# Minibinder design against a DUF1330 domain-containing protein

The target was a DUF1330 domain-containing protein from Gammaproteobacteria.

Target sequence: MIVISNFEVTKGYEVWKKAFESNEAMRQKNNVKVIAYGHEKGNESNVYTVVEMNSIEDKKLKEPNMIESRENAGVNHASLKITSLSE

Starting binder: SDDVDVDALAAAFAAASPRVRRMIRALRRVFLGDDDGENPDRVSLHFSKSTRRDLRELHLRGDNGGDYDFDDDEEVAVVLRNLIAASKLADRQ

The two are predicted to dock like this:
């Protein structure tokens, strides 16, 4: 499935981007393939990611270490919007 | 471009694998938003190497008959906006 995530970052786009790019090995381990990522033109705090994955694993998304990792990257959890496009 | 070949773009979209078509539809949603079909240039995206490769394999021609530079994210965005327009016409039919 392809998953679109949209969220606000509060520590700057480059802090988020560095954290996102550093997680590539973990994504490969979990069979998550990046298609694209970026931000709204003129608003670097409004971030989008587009990934391909096998399924949305809600339990893994709610693990304390995953929540902490997103907070360290500056992701505002209240702003998170997820859209999935399945086959 | 003034003279984008819509029929060639629609044929390239139709010849793409189901996975590549799903990828283009997902990127369409990011470019246009849920209800915003008027501004296809509202985001600045970096595309993965695999995405650039998948689009290169569609063998699309750029303006003036030249090849697109798929190492340039802005040129990839141009390709995608053109494919999105063609896919919207295909969905209408």
């Amino acid at each position: 499935m392809i998953v679109i995530s949209n969220f606000e970052v509060t520590k700057g786009y480059e802090v988020w981007k560095k954290a996102f790019e550093s997680n590539e090995a973990m994504r490969q381990k979990n069979n998550v393939k990046v298609i694209a990522y970026g931000h709204e033109k003129g608003n670097e705090s409004n971030v989008y990611t587009v990934v391909e994955m096998n399924s949305i694993e809600d339990k893994k998304l709610k693990e304390p270490n995953m929540i902490e990792s997103r907070e360290n990257a500056g992701v505002n959890h209240a702003s998170l919007k997820i859209t999935s496009l399945s086959e | 471009s003034d003279d984008v070949d819509v029929d060639a773009l629609a044929a390239a979209f139709a010849a793409a694998s189901p996975r590549v078509r799903r990828m283009i539809r997902a990127l369409r949603r990011v470019f246009l938003g849920d209800d915003d079909g008027e501004n296809p240039d509202r985001v600045s995206l970096h595309f993965s190497k695999s995405t650039r490769r998948d689009l290169r394999e569609l063998h699309l021609r750029g303006d003036n008959g030249g090849d697109y530079d798929f190492d340039d994210d802005e040129e990839v965005a141009v390709v995608l906006r053109n494919l999105i327009a063609a896919s919207k016409l295909a969905d209408r039919q």

Every structure and binding effect described here was predicted, and none was measured.

## Helix 2 and the strand pairing

Step 1 made R22A and S44D in the starting binder, the first parent. R22, in helix 2, had formed a salt bridge with target E87; S44, in strand 1, had paired backbones with target H39 and touched target K41. Predicted affinity stood level with the parent's. A22 lost its salt bridge while D44 gained one with target K41, so the effects may have cancelled.

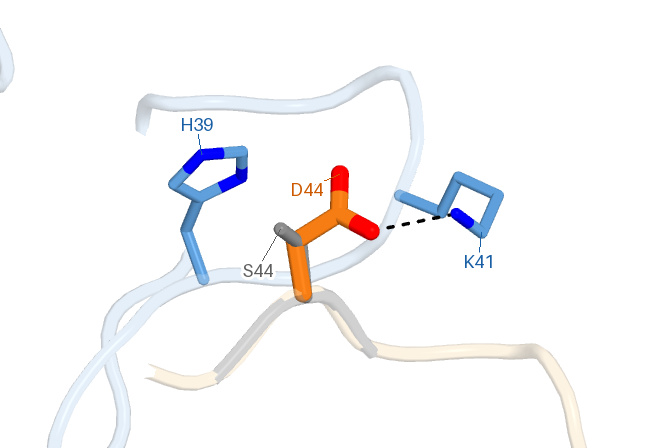
S44D beside target H39 and K41, with the old side chain gray, the new one orange and target residues blue. Here and below, any dashes link polar atoms that lie close in one sampled model; only those that persist from model to model count as bonds in the text.

Step 2 combined R22H and S44G with D41N, at a loop aspartate salt-bridged to target K41. Modelled binding was essentially unaltered. H22 reached target I2 and L85 through E87, N41 hydrogen-bonded to target K41, and G44 kept the backbone pairing. The new contacts perhaps offset the lost salt bridges.

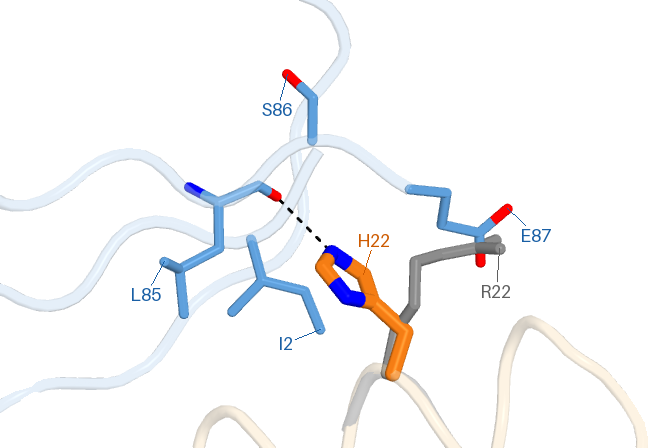
R22H beside target I2, L85, S86 and E87.

Step 3 tried R22W, L27F and E74R. L27, in helix 2, had rested on target I35 and V50, while E74 had only grazed target K41. The prediction was probably no real difference in affinity. W22 lay along target L85 through E87, and F27 met target I35 and A36, plausibly preserving enough hydrophobic contact.

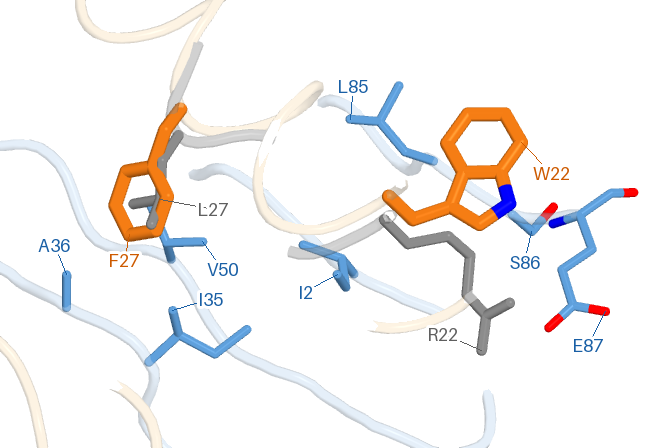
R22W and L27F with target I35, A36, V50, L85 and E87.

Step 4 made V30R and R42K. V30 had sat against target I4 and Y48, and loop residue R42 had hydrogen-bonded to that tyrosine. This binder was predicted to grip worse. R30 reached target I4, N6 and T83, but neither new residue held target Y48, and binder L27 left target I35 and V50. A long, charged side chain may have displaced the helix from its hydrophobic seat.

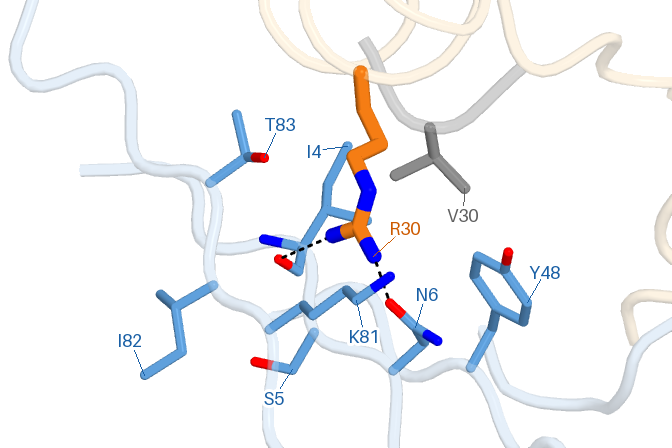
V30R near target I4, N6, Y48 and T83, with the old binder laid onto the new pose.

Step 5 introduced A26I and L45Y. A26 had touched target I4 and L85, and strand residue L45 had covered target G38. Computed affinity stood far below the parent's. I26 exchanged target I4 for I2, and Y45 merely brushed target Y37. Either larger side chain may have fitted poorly.

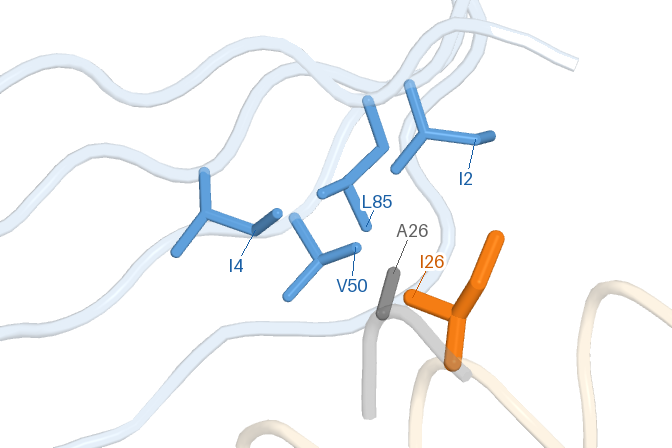
A26I among target I2, I4, V50 and L85.

Step 6 paired L27A with F47Q, changing the leucine on target I35 and V50 and the strand phenylalanine on target A36. Predicted binding was sharply reduced. The binder could not be placed reliably, possibly because too much hydrophobic surface had gone.

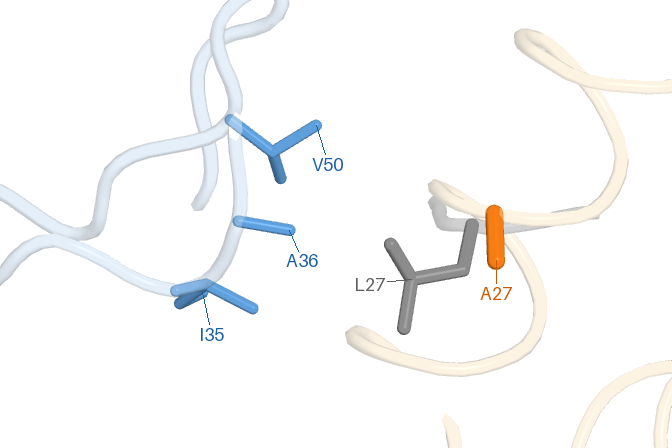
L27A with target I35, A36 and V50.

## The strand, its loop and the interface rim

Step 7 made S44D, beside target H39 and K41, and H59F, at a helix 3 position without lasting target contact. The prediction was a probable gain in affinity, and this design became the parent. D44 again formed a salt bridge with target K41, and binder R29 added target T83, while F59 stayed off the interface. Charge pairing, an effect on the binder's fold, or both could have been responsible.

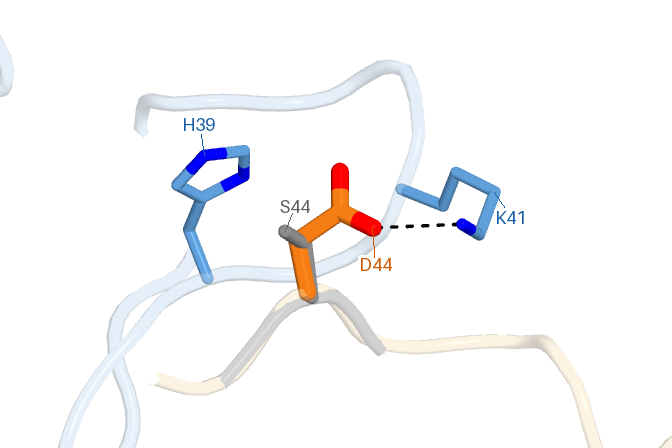
S44D beside target H39 and K41.

Step 8 tried V43I and D44Y. V43 had lain against target H39 and Y48, next to the new salt bridge. The binder was expected to grip about the same. I43 added target E40, and Y44 kept touching target H39 and K41, so extra packing may have replaced the charge pair.

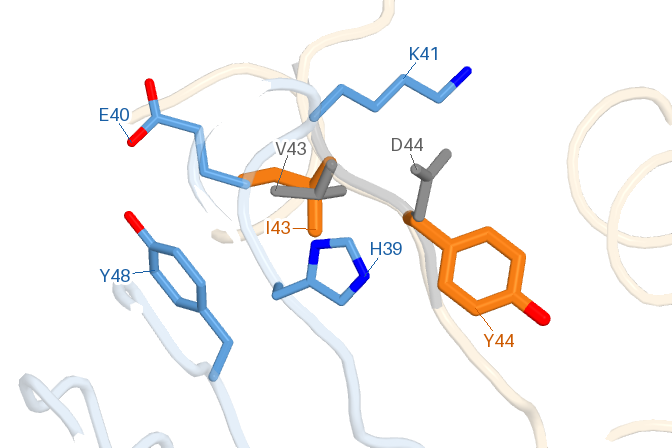
D44Y and V43I with target H39, E40, K41 and Y48.

Step 9 changed the same aspartate with D44T and added L80A, off the interface in helix 4. Modelled affinity stood level with the parent's. T44 retained only the backbone bond to target H39, suggesting that the salt bridge was dispensable.

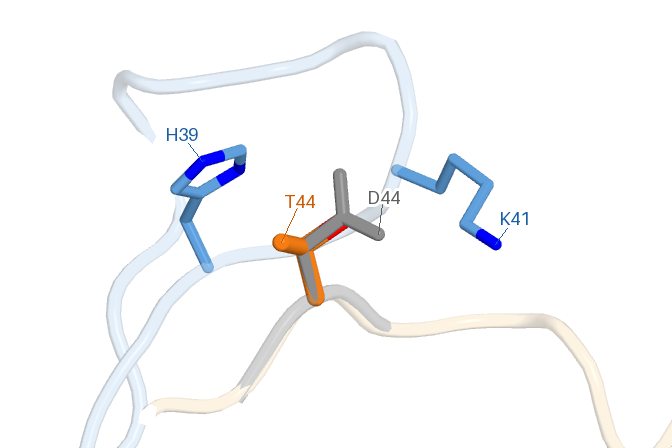
D44T beside target H39 and K41.

Step 10 made R29Q and R42Q. R29 had touched target I4 and T83, and R42 had bonded to target K41 and Y48. Predicted binding was little altered. Q29 still met target I4 and Q42 kept the backbone bond to target K41, so neither arginine seemed essential.

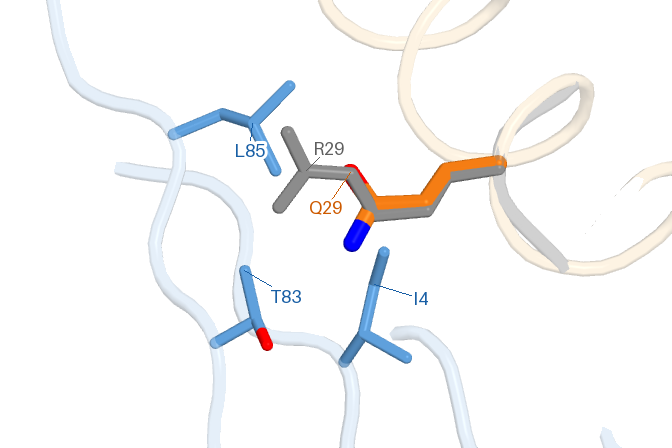
R29Q with target I4, T83 and L85.

Step 11 introduced A11V, R22V and I24V. Only R22 had made steady target contact, with S86 and E87. The computed result was a likely gain in affinity, and all three substitutions passed into the new parent. V22 lay against target I2 and L85 through E87, and binder M23 also reached target I2. A compact hydrophobic residue may have suited this patch, though the other valines could have contributed through the fold.

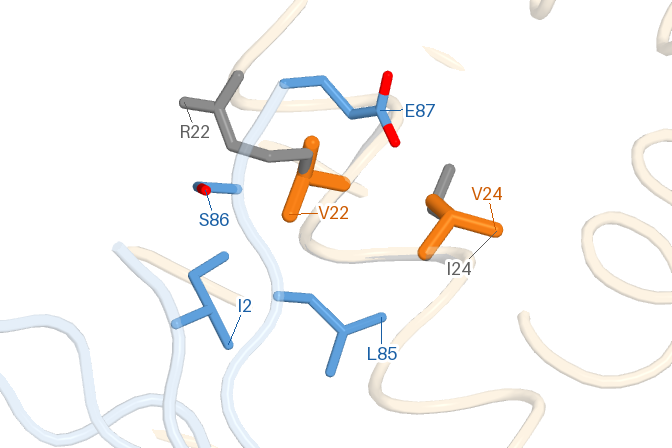
R22V and I24V with target I2, L85, S86 and E87.

Step 12 made D41E and F47N, at the loop's salt bridge to target K41 and the strand's contact with target A36. This binder was predicted to grip far worse. No dependable bound arrangement emerged. Since step 2 had tolerated D41N, and step 6 had also made position 47 polar, losing the phenylalanine was the likelier cause.

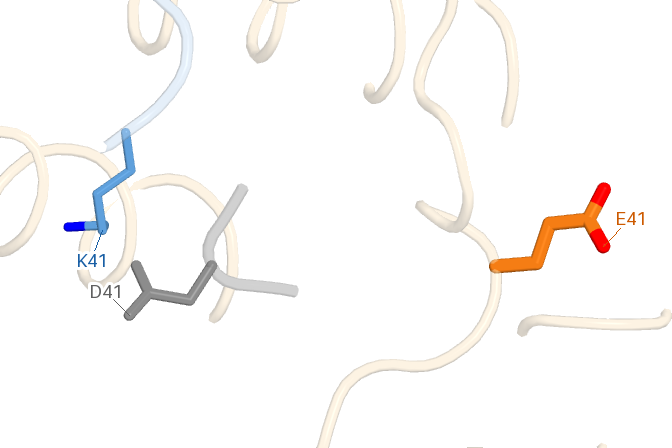
D41E beside target K41, with the variant laid onto the earlier design's pose.

Step 13 tried R42F and D44P, where the old backbones had bonded to target K41 and H39, respectively. Expected affinity stood below the parent's. F42 touched target H39, E40 and Y48, but both backbone bonds disappeared, although binder D41 picked one up with target K41. Proline lacks an amide hydrogen and probably interrupted the strand pairing.

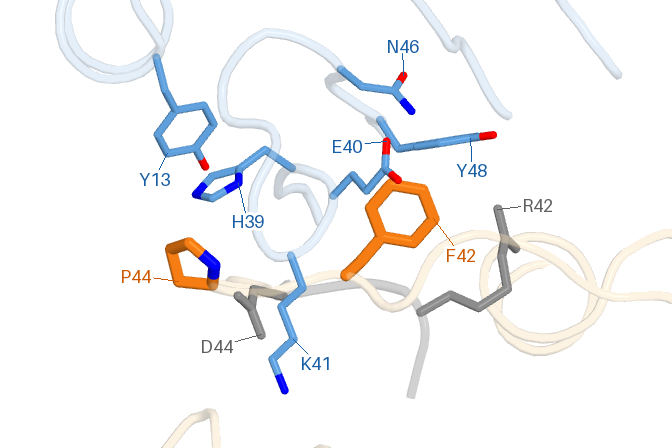
R42F and D44P near target H39, E40, K41 and Y48, with the old binder laid onto the new pose.

## Around target I35 and the adjoining strand

Step 14 made L27S and V43T. L27 had covered target I35 and V50, and V43 target H39 and Y48. Modelled binding was greatly reduced. T43 kept its partners, whereas S27 had no lasting contact, pointing to the missing leucine as the likelier cause.

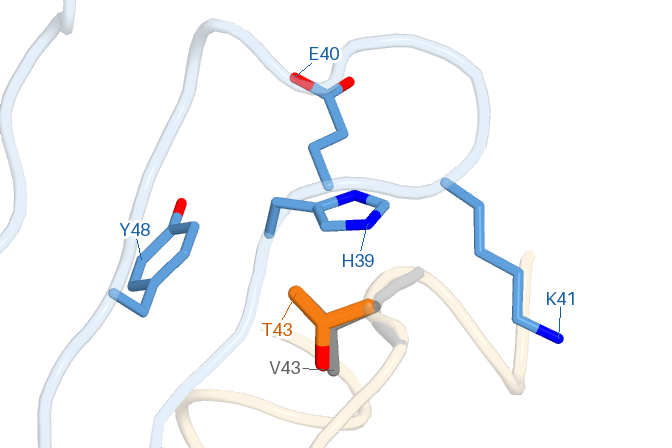
V43T with target H39, E40, K41 and Y48.

Step 15 combined L27Y with H46N, at a histidine that had paired backbones with target Y37 and leaned on it. The prediction was a probable large loss in affinity. N46 preserved both interactions, and Y27 touched target I35 and A36, much as F27 had, adding a hydrogen bond to the target I35 backbone. These contacts did not explain the loss.

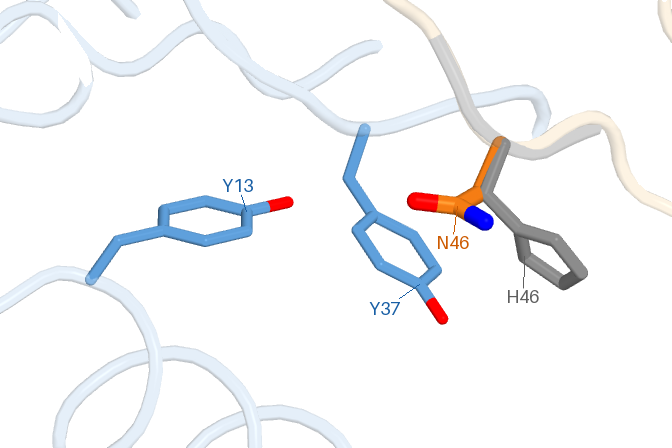
H46N beside target Y13 and Y37.

Step 16 made L27T and L45I, replacing the leucine over target I35 and V50 and the one over target G38. The binder was expected to grip far worse. T27 only grazed target I35, and I45 shifted to target A36. Threonine was perhaps too short and polar, though isoleucine's different branching may also have mattered.

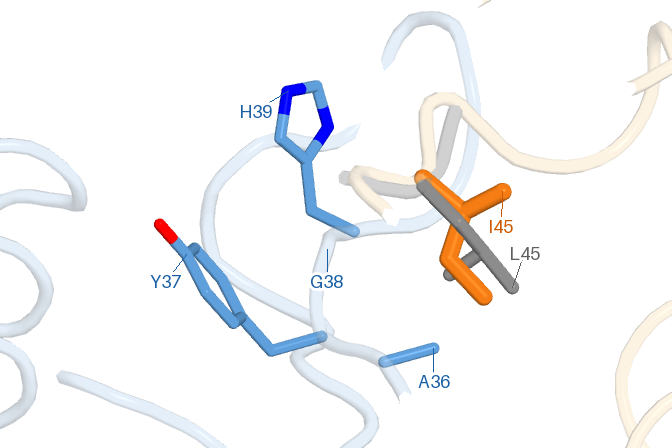
L45I along target A36, Y37, G38 and H39.

Step 17 changed the same leucines with L27A and L45F, and added A26S opposite target I4. Predicted affinity stood far below the parent's. F45 spread across target A36, Y37, Y48 and V50, but S26 made only glancing contact and A27 nothing steady. Broader strand contact apparently could not replace the helix's packing.

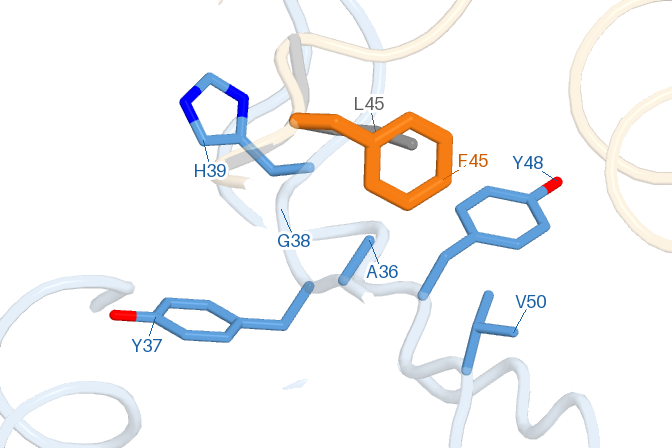
L45F with target A36, Y37, G38, Y48 and V50.

Step 18 introduced L45I, H46V and S48W. L45 and H46 had faced target G38 and Y37, and loop residue S48 had hydrogen-bonded to the backbone of target V34 and I35. Computed binding was greatly reduced. Backbone pairing survived and W48 reached target E24 and Y37, but the serine's side-chain bonds vanished, and binder L27 and F47 lost target V50 and A36, respectively. Tryptophan's bulk may have disturbed the neighbouring packing.

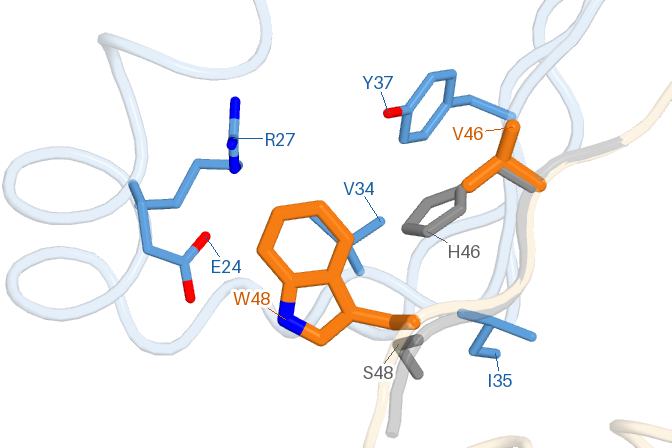
S48W and H46V with target E24, V34, I35 and Y37.

Step 19 made D44K, S48I and T51L. D44 had been salt-bridged to target K41, while S48 and T51 had both hydrogen-bonded to the target I35 backbone. The prediction was a likely steep loss in affinity. The binder's placement became uncertain. Removing both hydroxyls and setting a lysine beside target K41 were each plausible causes.

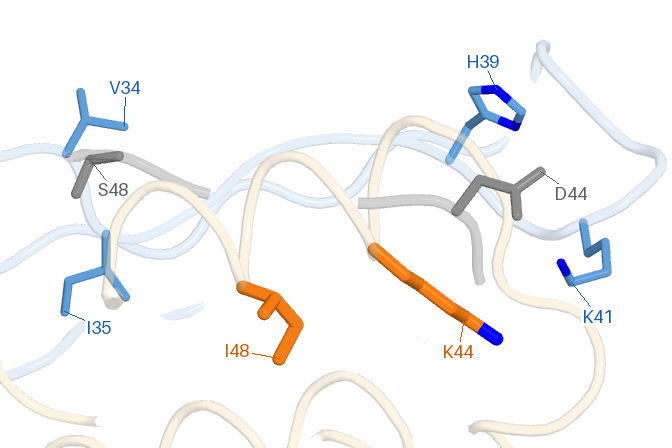
D44K and S48I near target V34, I35, H39 and K41, with the variant laid onto the earlier design's pose.

## The whole interface

The best design came from step 11 and carried A11V, R22V, I24V, S44D and H59F. It was predicted to bind far better than the start, with a confidently modelled interface.

Final binder: SDDVDVDALAVAFAAASPRVRVMVRALRRVFLGDDDGENPDRVDLHFSKSTRRDLRELFLRGDNGGDYDFDDDEEVAVVLRNLIAASKLADRQ

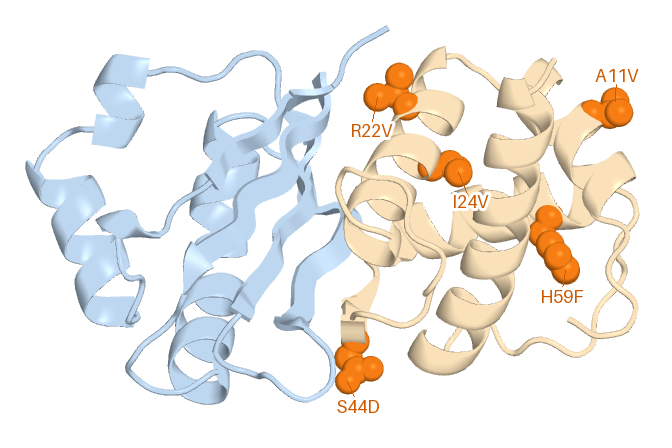
The final complex, with the target pale blue, the binder pale orange and side chains that differ from the start as orange spheres.

Because substitutions always came in groups, preferences at single positions remained inferences. The predictions favored backbone pairing from binder positions 42, 44, 46 and 48 to target K41, H39, Y37 and I35, finished by the small hydroxyl side chains of binder S48 and T51. Alongside this, they favored hydrophobic packing: a sizeable nonpolar residue at binder position 27 over target I35, small A26 and V30 against target I4, and L45 and F47 over target G38 and A36.

Binder positions 22, 29, 41, 42 and 44 tolerated more variety; the best design placed valine at 22 against target I2 and L85, and aspartate at 44 beside target K41. The predictions disfavored designs with small or polar residues at binder position 27, polar residues at 47, arginine at 30, proline in the paired strand, replacements for A26 or L45, or bulky side chains in place of the hydroxyls at 48 and 51.